The target is a siderophore-interacting protein from Microbacterium.

Target sequence: MSRPSGGSWLHRSARGAVSGSAGHGRAVGELAAAARAGDAAGVAQLLRPGVMLTVDGGGVVAAPDVAVEGVMPVASFLVDLLTQPRAAVRVESVNGVPGIVVCRDGRVVGVLSVRVRGRRILEAWLVANPDKLTRWTC

Starting minibinder sequence: SKEIEEAKKAIEKIKDKISEEDLKILEEIVKEGKPLWVIKYKNNYYIFAPLEDIKIFADEILNQ

Predicted structure:
Amino acid sequence: MSRPSGGSWLHRSARGAVSGSAGHGRAVGELAAAARAGDAAGVAQLLRPGVMLTVDGGGVVAAPDVAVEGVMPVASFLVDLLTQPRAAVRVESVNGVPGIVVCRDGRVVGVLSVRVRGRRILEAWLVANPDKLTRWTC
Amino acid sequence: SKEIEEAKKAIEKIKDKISEEDLKILEEIVKEGKPLWVIKYKNNYYIFAPLEDIKIFADEILNQ
Repeated sequence: MSRPSGGSWLHRSARGAVSGSAGHGRAVGELAAAARAGDAAGVAQLLRPGVMLTVDGGGVVAAPDVAVEGVMPVASFLVDLLTQPRAAVRVESVNGVPGIVVCRDGRVVGVLSVRVRGRRILEAWLVANPDKLTRWTC
Repeated sequence: SKEIEEAKKAIEKIKDKISEEDLKILEEIVKEGKPLWVIKYKNNYYIFAPLEDIKIFADEILNQ
């Protein structure tokens, strides 16, 4: 068990996997940086084979209605999401660990949580449904 | 089911500590069984995919 240096860092997701908070934060930071750079290969390197991304785009945001599966489909989706015009990618606390919030024109347009196993992302959840995000600004 | 009852118990423990709007979100998750909701509580975001995320959220609020 790793020891936190402040706040709650050892937080189990519903999947039961445990990753040290430094490793999780590093993966999220590298994901944000690679995606901002439009570096799909860099994003792909952070994903485990068989990675699953679950998206709620509300039918309003161009997003699949089913889970996106696989390293390159997930990487391409994340790059497209994070490089939208006028979008700012912020690393924020999501479910008690680092996650990604996408801001556009002063509004939250996406909240991304990931589950890291080892050093790579095994699973991710994105809410980009405008009806579920109207209450929050950046 | 057992997951639903555990989620309802968790909501009951925190309903006086959250806004009416957030309470409605949690109740909708349980009622409709539809995942992927977001609550911002103070400076933290919470995504609710499986019902046990409600318990995790409640435990964090109770242990502030």

All structures and binding effects described here are computational predictions, and none comes from an experimental measurement.

The first mutant changes Lys40 to Ala in the binder's first strand, and is predicted to impair binding. The lysine lies against the target's Trp136. Alanine still touches that ring, and binder Leu36 gains a contact with target Val127, yet this does not compensate. A lysine can cover an aromatic ring with its long chain and offer it a positive charge, so a methyl group is probably a poor substitute. The starting design remains the parent, the best design so far and the basis for the next mutant.

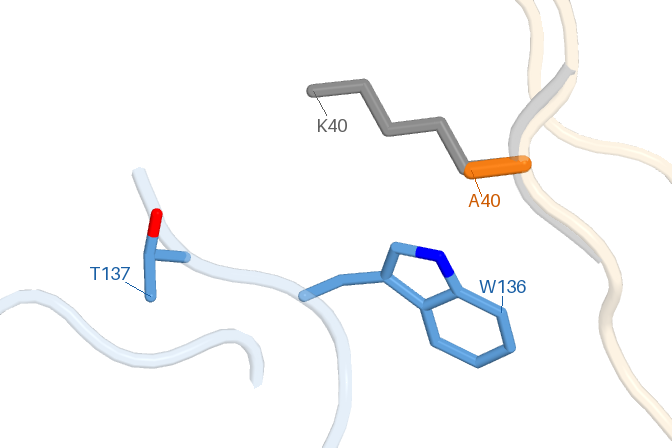
Lys40 to Ala near target Trp136 and Thr137, with the old side chain in gray, the new one in orange and target residues in blue. In every panel, a dashed line is a polar contact in that particular model; a bond that most other predictions lack is treated as absent in the text.

For Ser19 to Asn, in a binder loop, the predicted effect is positive. Both small polar residues only graze the target's Arg135, which forms salt bridges with the nearby binder residues Glu21 and Asp22. The one new contact is elsewhere, between binder Tyr45 and target Val108, so the local contacts do not explain the gain. Asn19 is carried forward in the new parent.

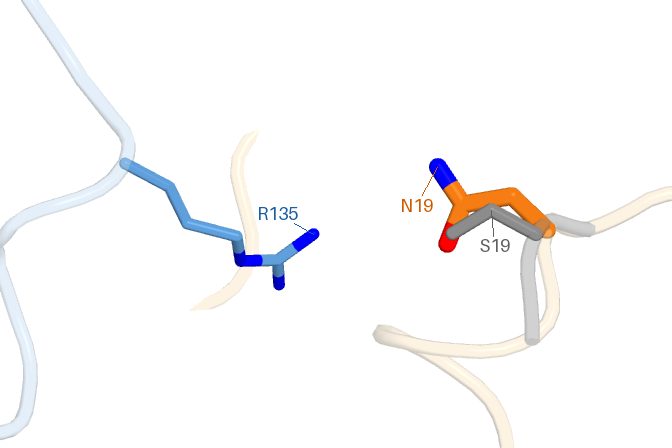
Ser19 to Asn beside the target's Arg135.

Changing Leu36 to His, in the loop before the binder's first strand, is predicted to impair binding severely. In the parent, the leucine nestles against target Thr54, Val55, Asp56 and Trp125, while its backbone hydrogen-bonds to target Lys132. With histidine, the binder cannot be placed reliably on the target, so there are no new contacts to interpret. A flat, polar ring may be a poor match for a site that accommodates a branched hydrocarbon.

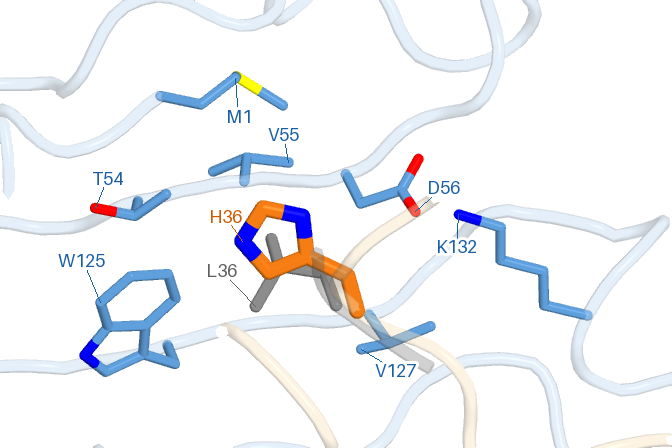
Leu36 to His among target residues including Thr54, Val55, Asp56, Trp125 and Lys132.

Ala49 to Pro, in the loop after the binder's second strand, is predicted to improve binding. The alanine rests on target Trp125, whereas the proline only brushes it. The neighboring binder residue Pro50 now meets that tryptophan, and binder Asp53 gains both packing and a hydrogen bond with target Asn95. Binder Tyr45 gives up its contacts with target Glu92 and Val108. Proline restricts the backbone, so it may hold the loop in a shape that presents the following residues well. This mutant, with Asn19 and Pro49, becomes the parent.

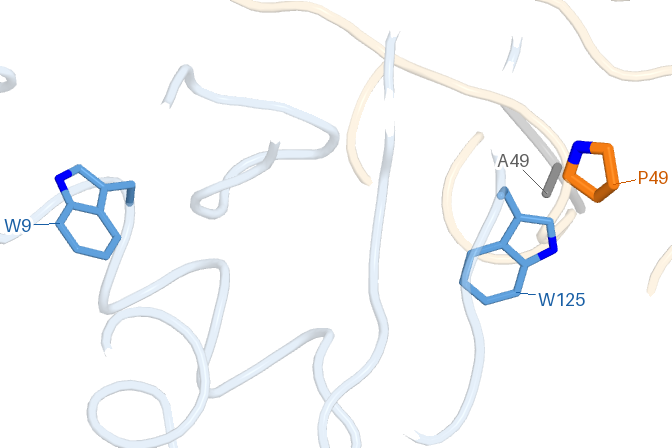
Ala49 to Pro with the target's Trp9 and Trp125.

At the same position, Pro49 to Phe has a strongly negative predicted effect. Phenylalanine restores direct packing on target Trp125, but the binder shifts and its Pro50 loses that tryptophan. Binder Asn44 and Tyr46 also stop packing against target Ser93 and Asn95, respectively. In exchange, binder Pro35 gains a backbone hydrogen bond to target Lys132, and binder Tyr45 touches target Glu92. The large ring seems to make its own contact at the expense of its neighbors, and the parent keeps proline.

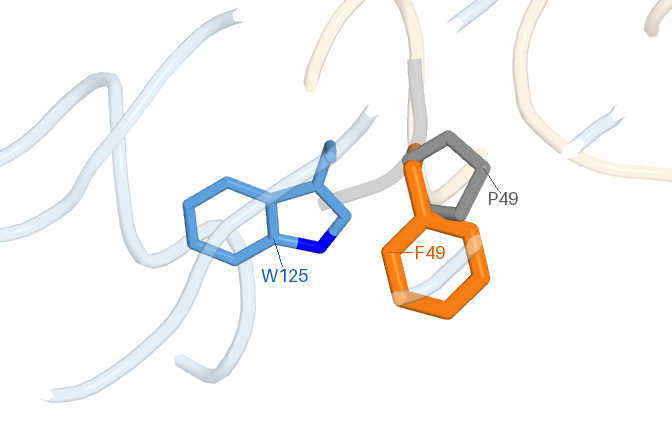
Pro49 to Phe next to the target's Trp125.

A large loss of binding is predicted for Val38 to Leu, in the binder's first strand. Valine fits into a hydrophobic patch formed by target Val111, Val127, Leu133 and Trp136. Leucine retains the others but loses Leu133. Binder Ile47 also comes away from target Trp125, although binder Leu36 picks up target Leu126. Leucine is longer and branches farther from the backbone, which may disturb a closely fitted surface even though the chemistry stays hydrophobic.

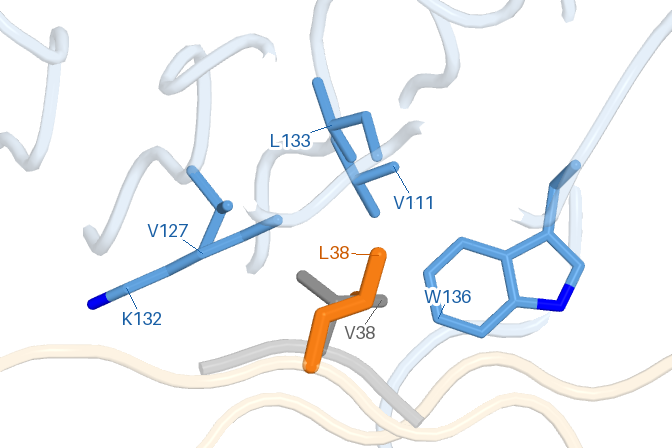
Val38 to Leu amid target Val111, Val127, Lys132, Leu133 and Trp136.

The binder's Lys40 to Leu mutant is predicted to impair binding greatly. Leucine lies on target Trp136 just as lysine does, and no other contact changes. Hydrophobic contact alone therefore seems insufficient here. Both alanine and leucine remove the positive charge, which is consistent with a cation–π attraction between lysine and the ring, but the contacts do not show why leucine costs more.

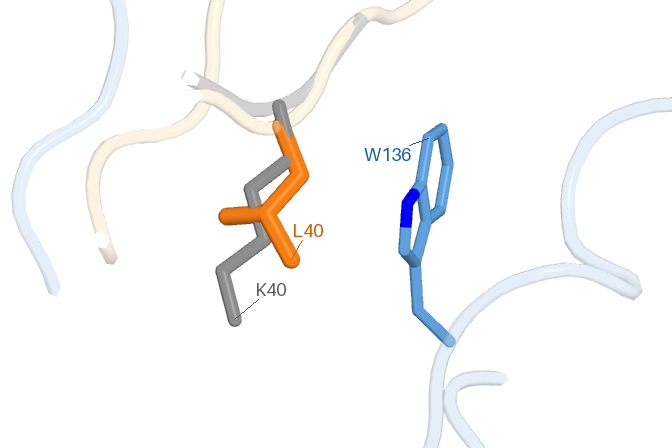
Lys40 to Leu against the target's Trp136.

With Ile47 to Met, in the binder's second strand, the predicted effect is sharply negative. Isoleucine contacts target Val94, Val111, Ser113 and Trp125, and its backbone hydrogen-bonds to target Asn95. Methionine keeps the bond and reaches target Leu112 and Val127, but leaves Val94, and the binder settles in a different position. Binder Leu36, Tyr46 and Pro50 lose target Val55, Asn95 and Trp125, respectively. New contacts from binder Tyr45 to target Glu92 and Val108, and a hydrogen bond from binder Asp53 to target Ser13, do not make up the difference. The compact, branched isoleucine probably seats the strand better than a long, flexible chain does.

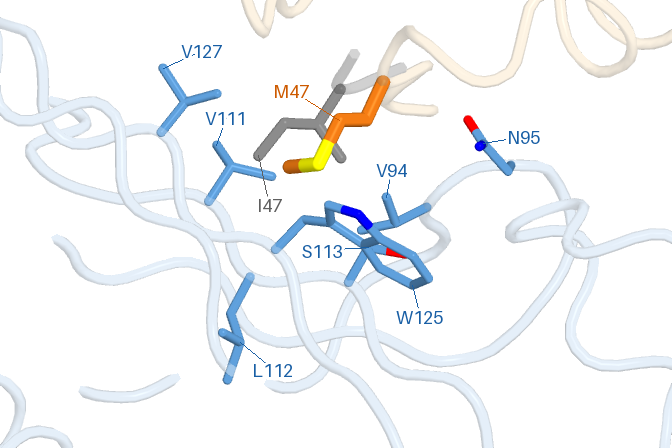
Ile47 to Met surrounded by target residues including Val94, Asn95, Val111, Ser113, Trp125 and Val127.

Reversing a binder charge with Lys40 to Glu is predicted to impair binding substantially. Glutamate also touches target Trp136, and the rest of the interface keeps its contacts. A carboxylate, however, is poorly suited to the electron-rich face of a tryptophan. Alanine, leucine and glutamate all maintain the contact and all fare worse than lysine, which suggests that the positive charge matters.

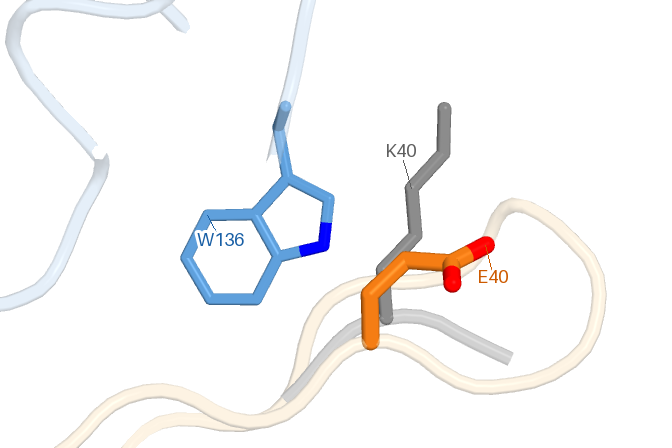
Lys40 to Glu alongside the target's Trp136.

Shortening the binder's Leu36 to Val has a large negative predicted effect. In this parent, leucine spans target Thr54, Val55, Asp56, Trp125 and Val127. Valine keeps only Val127, along with the backbone hydrogen bond to target Lys132. It is just as much a branched hydrocarbon, but it appears too short to reach the rest of the site.

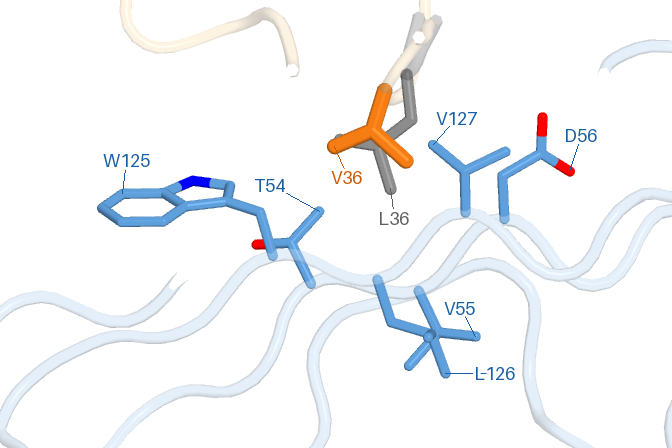
Leu36 to Val facing target Thr54, Val55, Asp56, Trp125, Leu126 and Val127.

Enlarging the same residue, Leu36 to Tyr, is predicted to impair binding drastically. As with histidine, no dependable bound arrangement emerges to replace leucine's fit between target Thr54, Val55, Asp56, Trp125 and Val127. The likely reading is that a rigid ring is hard to accommodate here, so the site selects for shape as well as length.

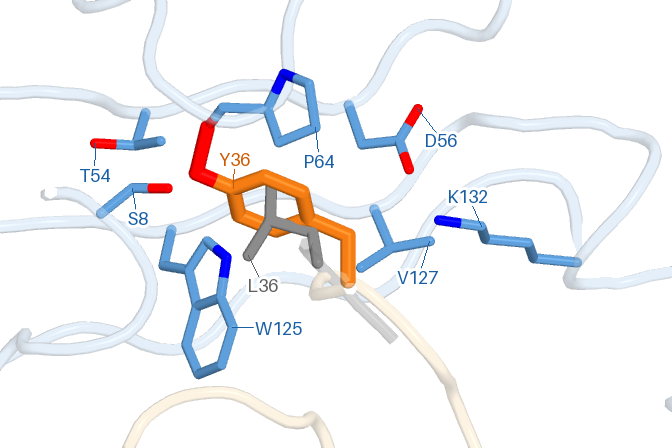
Leu36 to Tyr near target residues including Thr54, Asp56, Trp125, Val127 and Lys132.

For Tyr46 to His, in the binder's second strand, the predicted effect is strongly negative. Tyrosine lies against Asn95 in a target loop, while histidine makes only glancing contact. Binder Asn44 also loses its packing on target Ser93. The broader tyrosine ring probably covers the asparagine better and helps keep this stretch of strand close to the target.

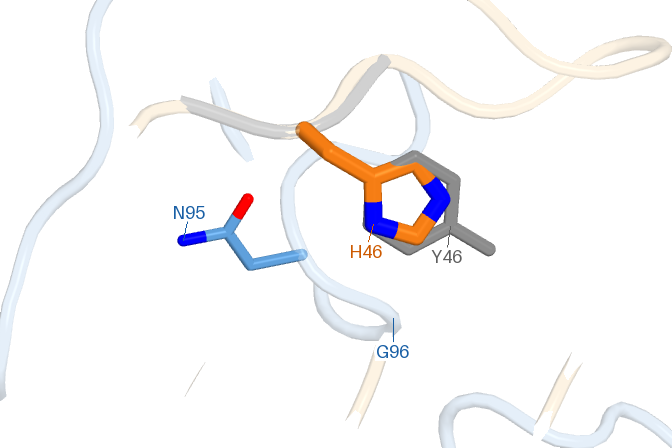
Tyr46 to His beside target Asn95 and Gly96.

The neighboring binder change, Tyr45 to Met, is predicted to impair binding heavily. Both residues make backbone-to-backbone hydrogen bonds with target Ser93 and Asn95, as paired strands do. The difference is in the side chain: tyrosine covers target Val94, Val101 and Val111, whereas methionine keeps Val111 and turns toward target Val108 and Trp136. Backbone pairing thus appears to need the support of a broad ring over this cluster of valines.

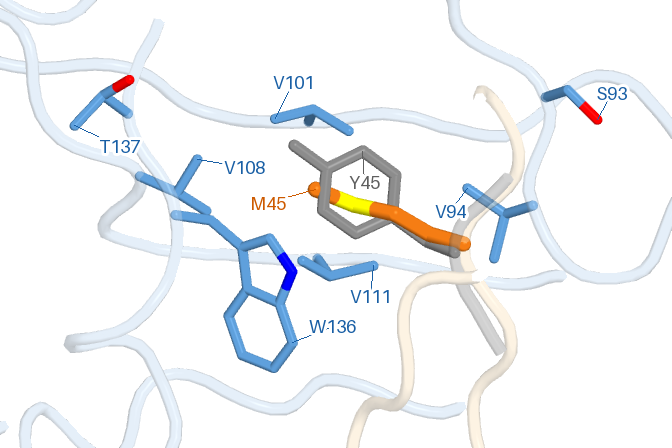
Tyr45 to Met among target residues including Ser93, Val94, Val101, Val108, Val111 and Trp136.

Val38 to Ile adds a single carbon to the binder, and its predicted effect is negative. Isoleucine preserves valine's contacts with target Val111, Val127, Leu133 and Trp136, and adds target Lys132. As in the leucine mutant, though, binder Ile47 loses target Trp125. Extra bulk at position 38 may therefore lift the adjacent strand from its partner. Isoleucine shares valine's branching close to the backbone, which could explain why it costs less than leucine.

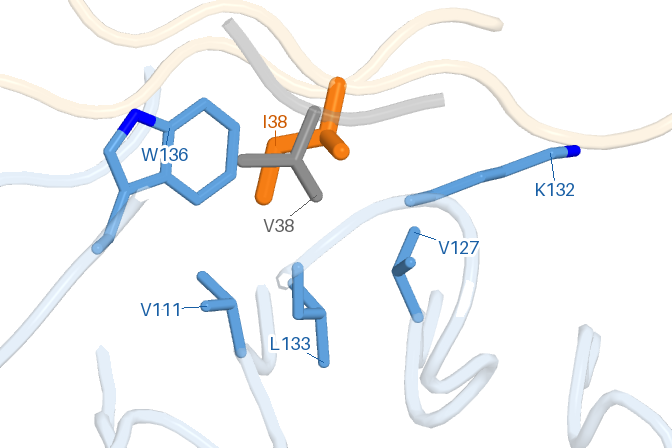
Val38 to Ile with target Val111, Val127, Lys132, Leu133 and Trp136.

Changing the binder's Leu36 to Glu is predicted to impair binding by a wide margin. Glutamate keeps target Val127 and the backbone bond to Lys132, but loses Thr54, Val55 and Trp125. It also sits close to target Asp56, where the two negative charges are expected to repel. Elsewhere, binder Val38 trades packing on target Trp136 for a backbone hydrogen bond, and binder Ile47 loses target Ser113. Binder Lys40 gains a hydrogen bond to the backbone of target Thr137, and binder Tyr45 meets target Glu92. These additions apparently cannot offset a charge in a site suited to leucine.

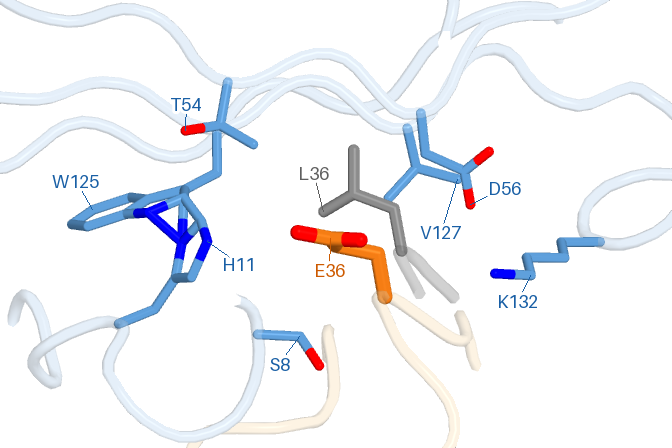
Leu36 to Glu near target residues including Thr54, Asp56, Trp125, Val127 and Lys132.

In the binder's third helix, Glu60 to Lys has a large negative predicted effect. Neither the parent's glutamate nor the lysine makes a lasting contact with the target, and the only difference is that binder Asp53 stops packing on target Asn95. The contacts do not account for so large a loss. Longer-range repulsion from the target's Arg12 is one possibility, but it remains a conjecture.

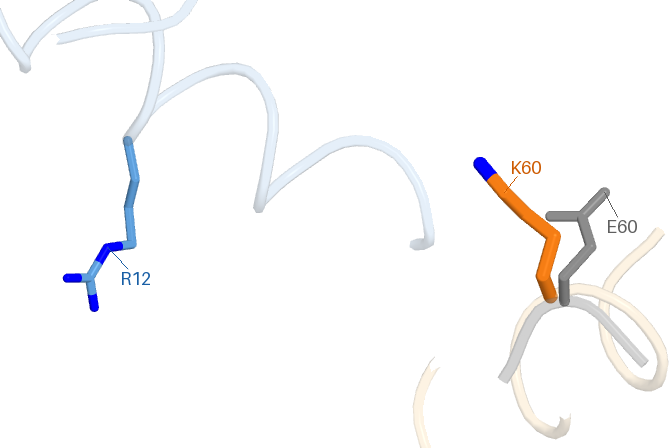
Glu60 to Lys with the target's Arg12.

Pro35 to Asn, in the binder loop just before Leu36, is predicted to improve binding. Proline and asparagine both make only slight contact with target Lys132, and nothing else is gained or lost. Removing the proline ring might let the loop settle more comfortably, but the contacts offer no explanation. Asn35 joins Asn19 and Pro49 in the new parent.

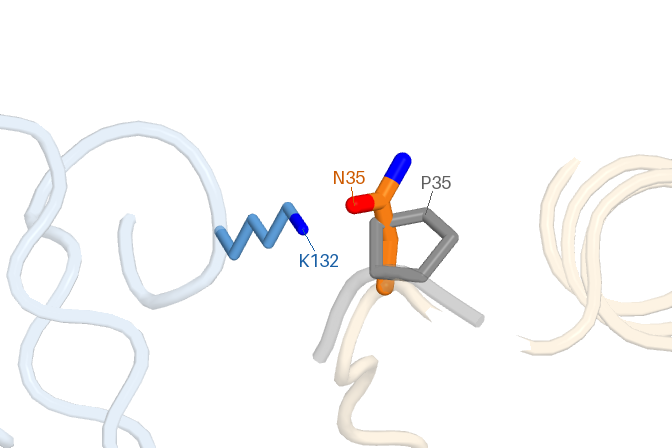
Pro35 to Asn next to the target's Lys132.

For the binder's Ile47 to Ser, the predicted effect is negative. Serine retains the backbone hydrogen bond to target Asn95 but gives up all of isoleucine's packing on target Val94, Val111, Leu112, Ser113 and Trp125. Only a contact between binder Tyr45 and target Glu92 is gained. A small polar side chain presumably leaves this largely hydrophobic surface uncovered. The penalty is smaller than methionine's, perhaps because leaving a gap is less disruptive than displacing the binder. The parent keeps isoleucine.

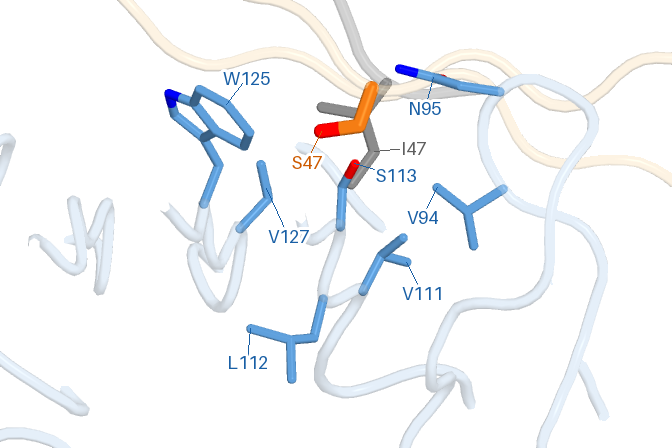
Ile47 to Ser over target residues including Val94, Asn95, Val111, Leu112, Ser113 and Trp125.

The best design overall carries Ser19 to Asn, Ala49 to Pro and Pro35 to Asn. It is predicted to bind far better than the starting design, and its interface is modelled with confidence.

Final sequence: SKEIEEAKKAIEKIKDKINEEDLKILEEIVKEGKNLWVIKYKNNYYIFPPLEDIKIFADEILNQ

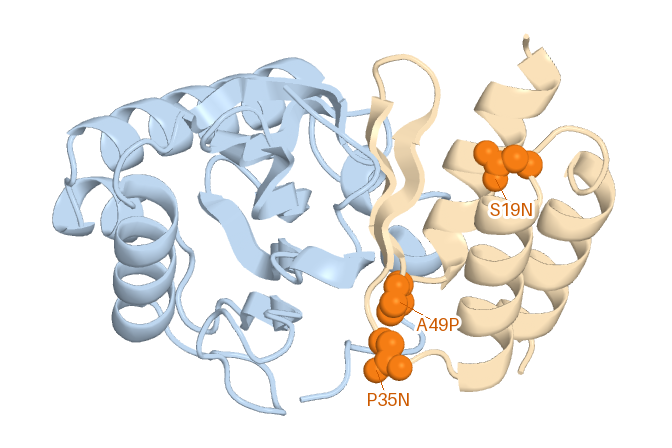
The whole final complex, with the target in pale blue, the binder in pale orange and the side chains that differ from the start as orange spheres.

Against this target, the predictions favor a closely fitted hydrophobic center carried by binder positions 36, 38, 45 and 47. Position 36 does best with leucine, reaching from the target's Thr54–Asp56 strand to Trp125 and Val127. Position 38 suits a small valine among target Val111, Val127, Leu133 and Trp136. Position 45 favors a tyrosine ring over target Val94, Val101 and Val111, and position 47 a branched isoleucine between target Val94 and Trp125. Backbone hydrogen bonds from this center reach target Ser93, Asn95 and Lys132.

Around it, the predictions favor lysine at binder position 40 against target Trp136, tyrosine at 46 against target Asn95, and glutamate rather than lysine at 60. Binder Glu21 and Asp22 pair with target Arg135, binder Trp37 rests on target Lys132, and binder Asn44 hydrogen-bonds to target Ser93, though none of these was varied. All the predicted gains come from binder loop residues that end up scarcely touching the target: asparagine at 19 and 35, and proline at 49, which brings binder Pro50 and Asp53 into contact.

The changes to avoid, by these predictions, are a ring, a shorter chain or a negative charge at binder position 36, added bulk at 38, loss of the positive charge at 40, flexible methionine at 45 or 47, a smaller ring at 46, a small polar residue at 47, and a large aromatic at 49.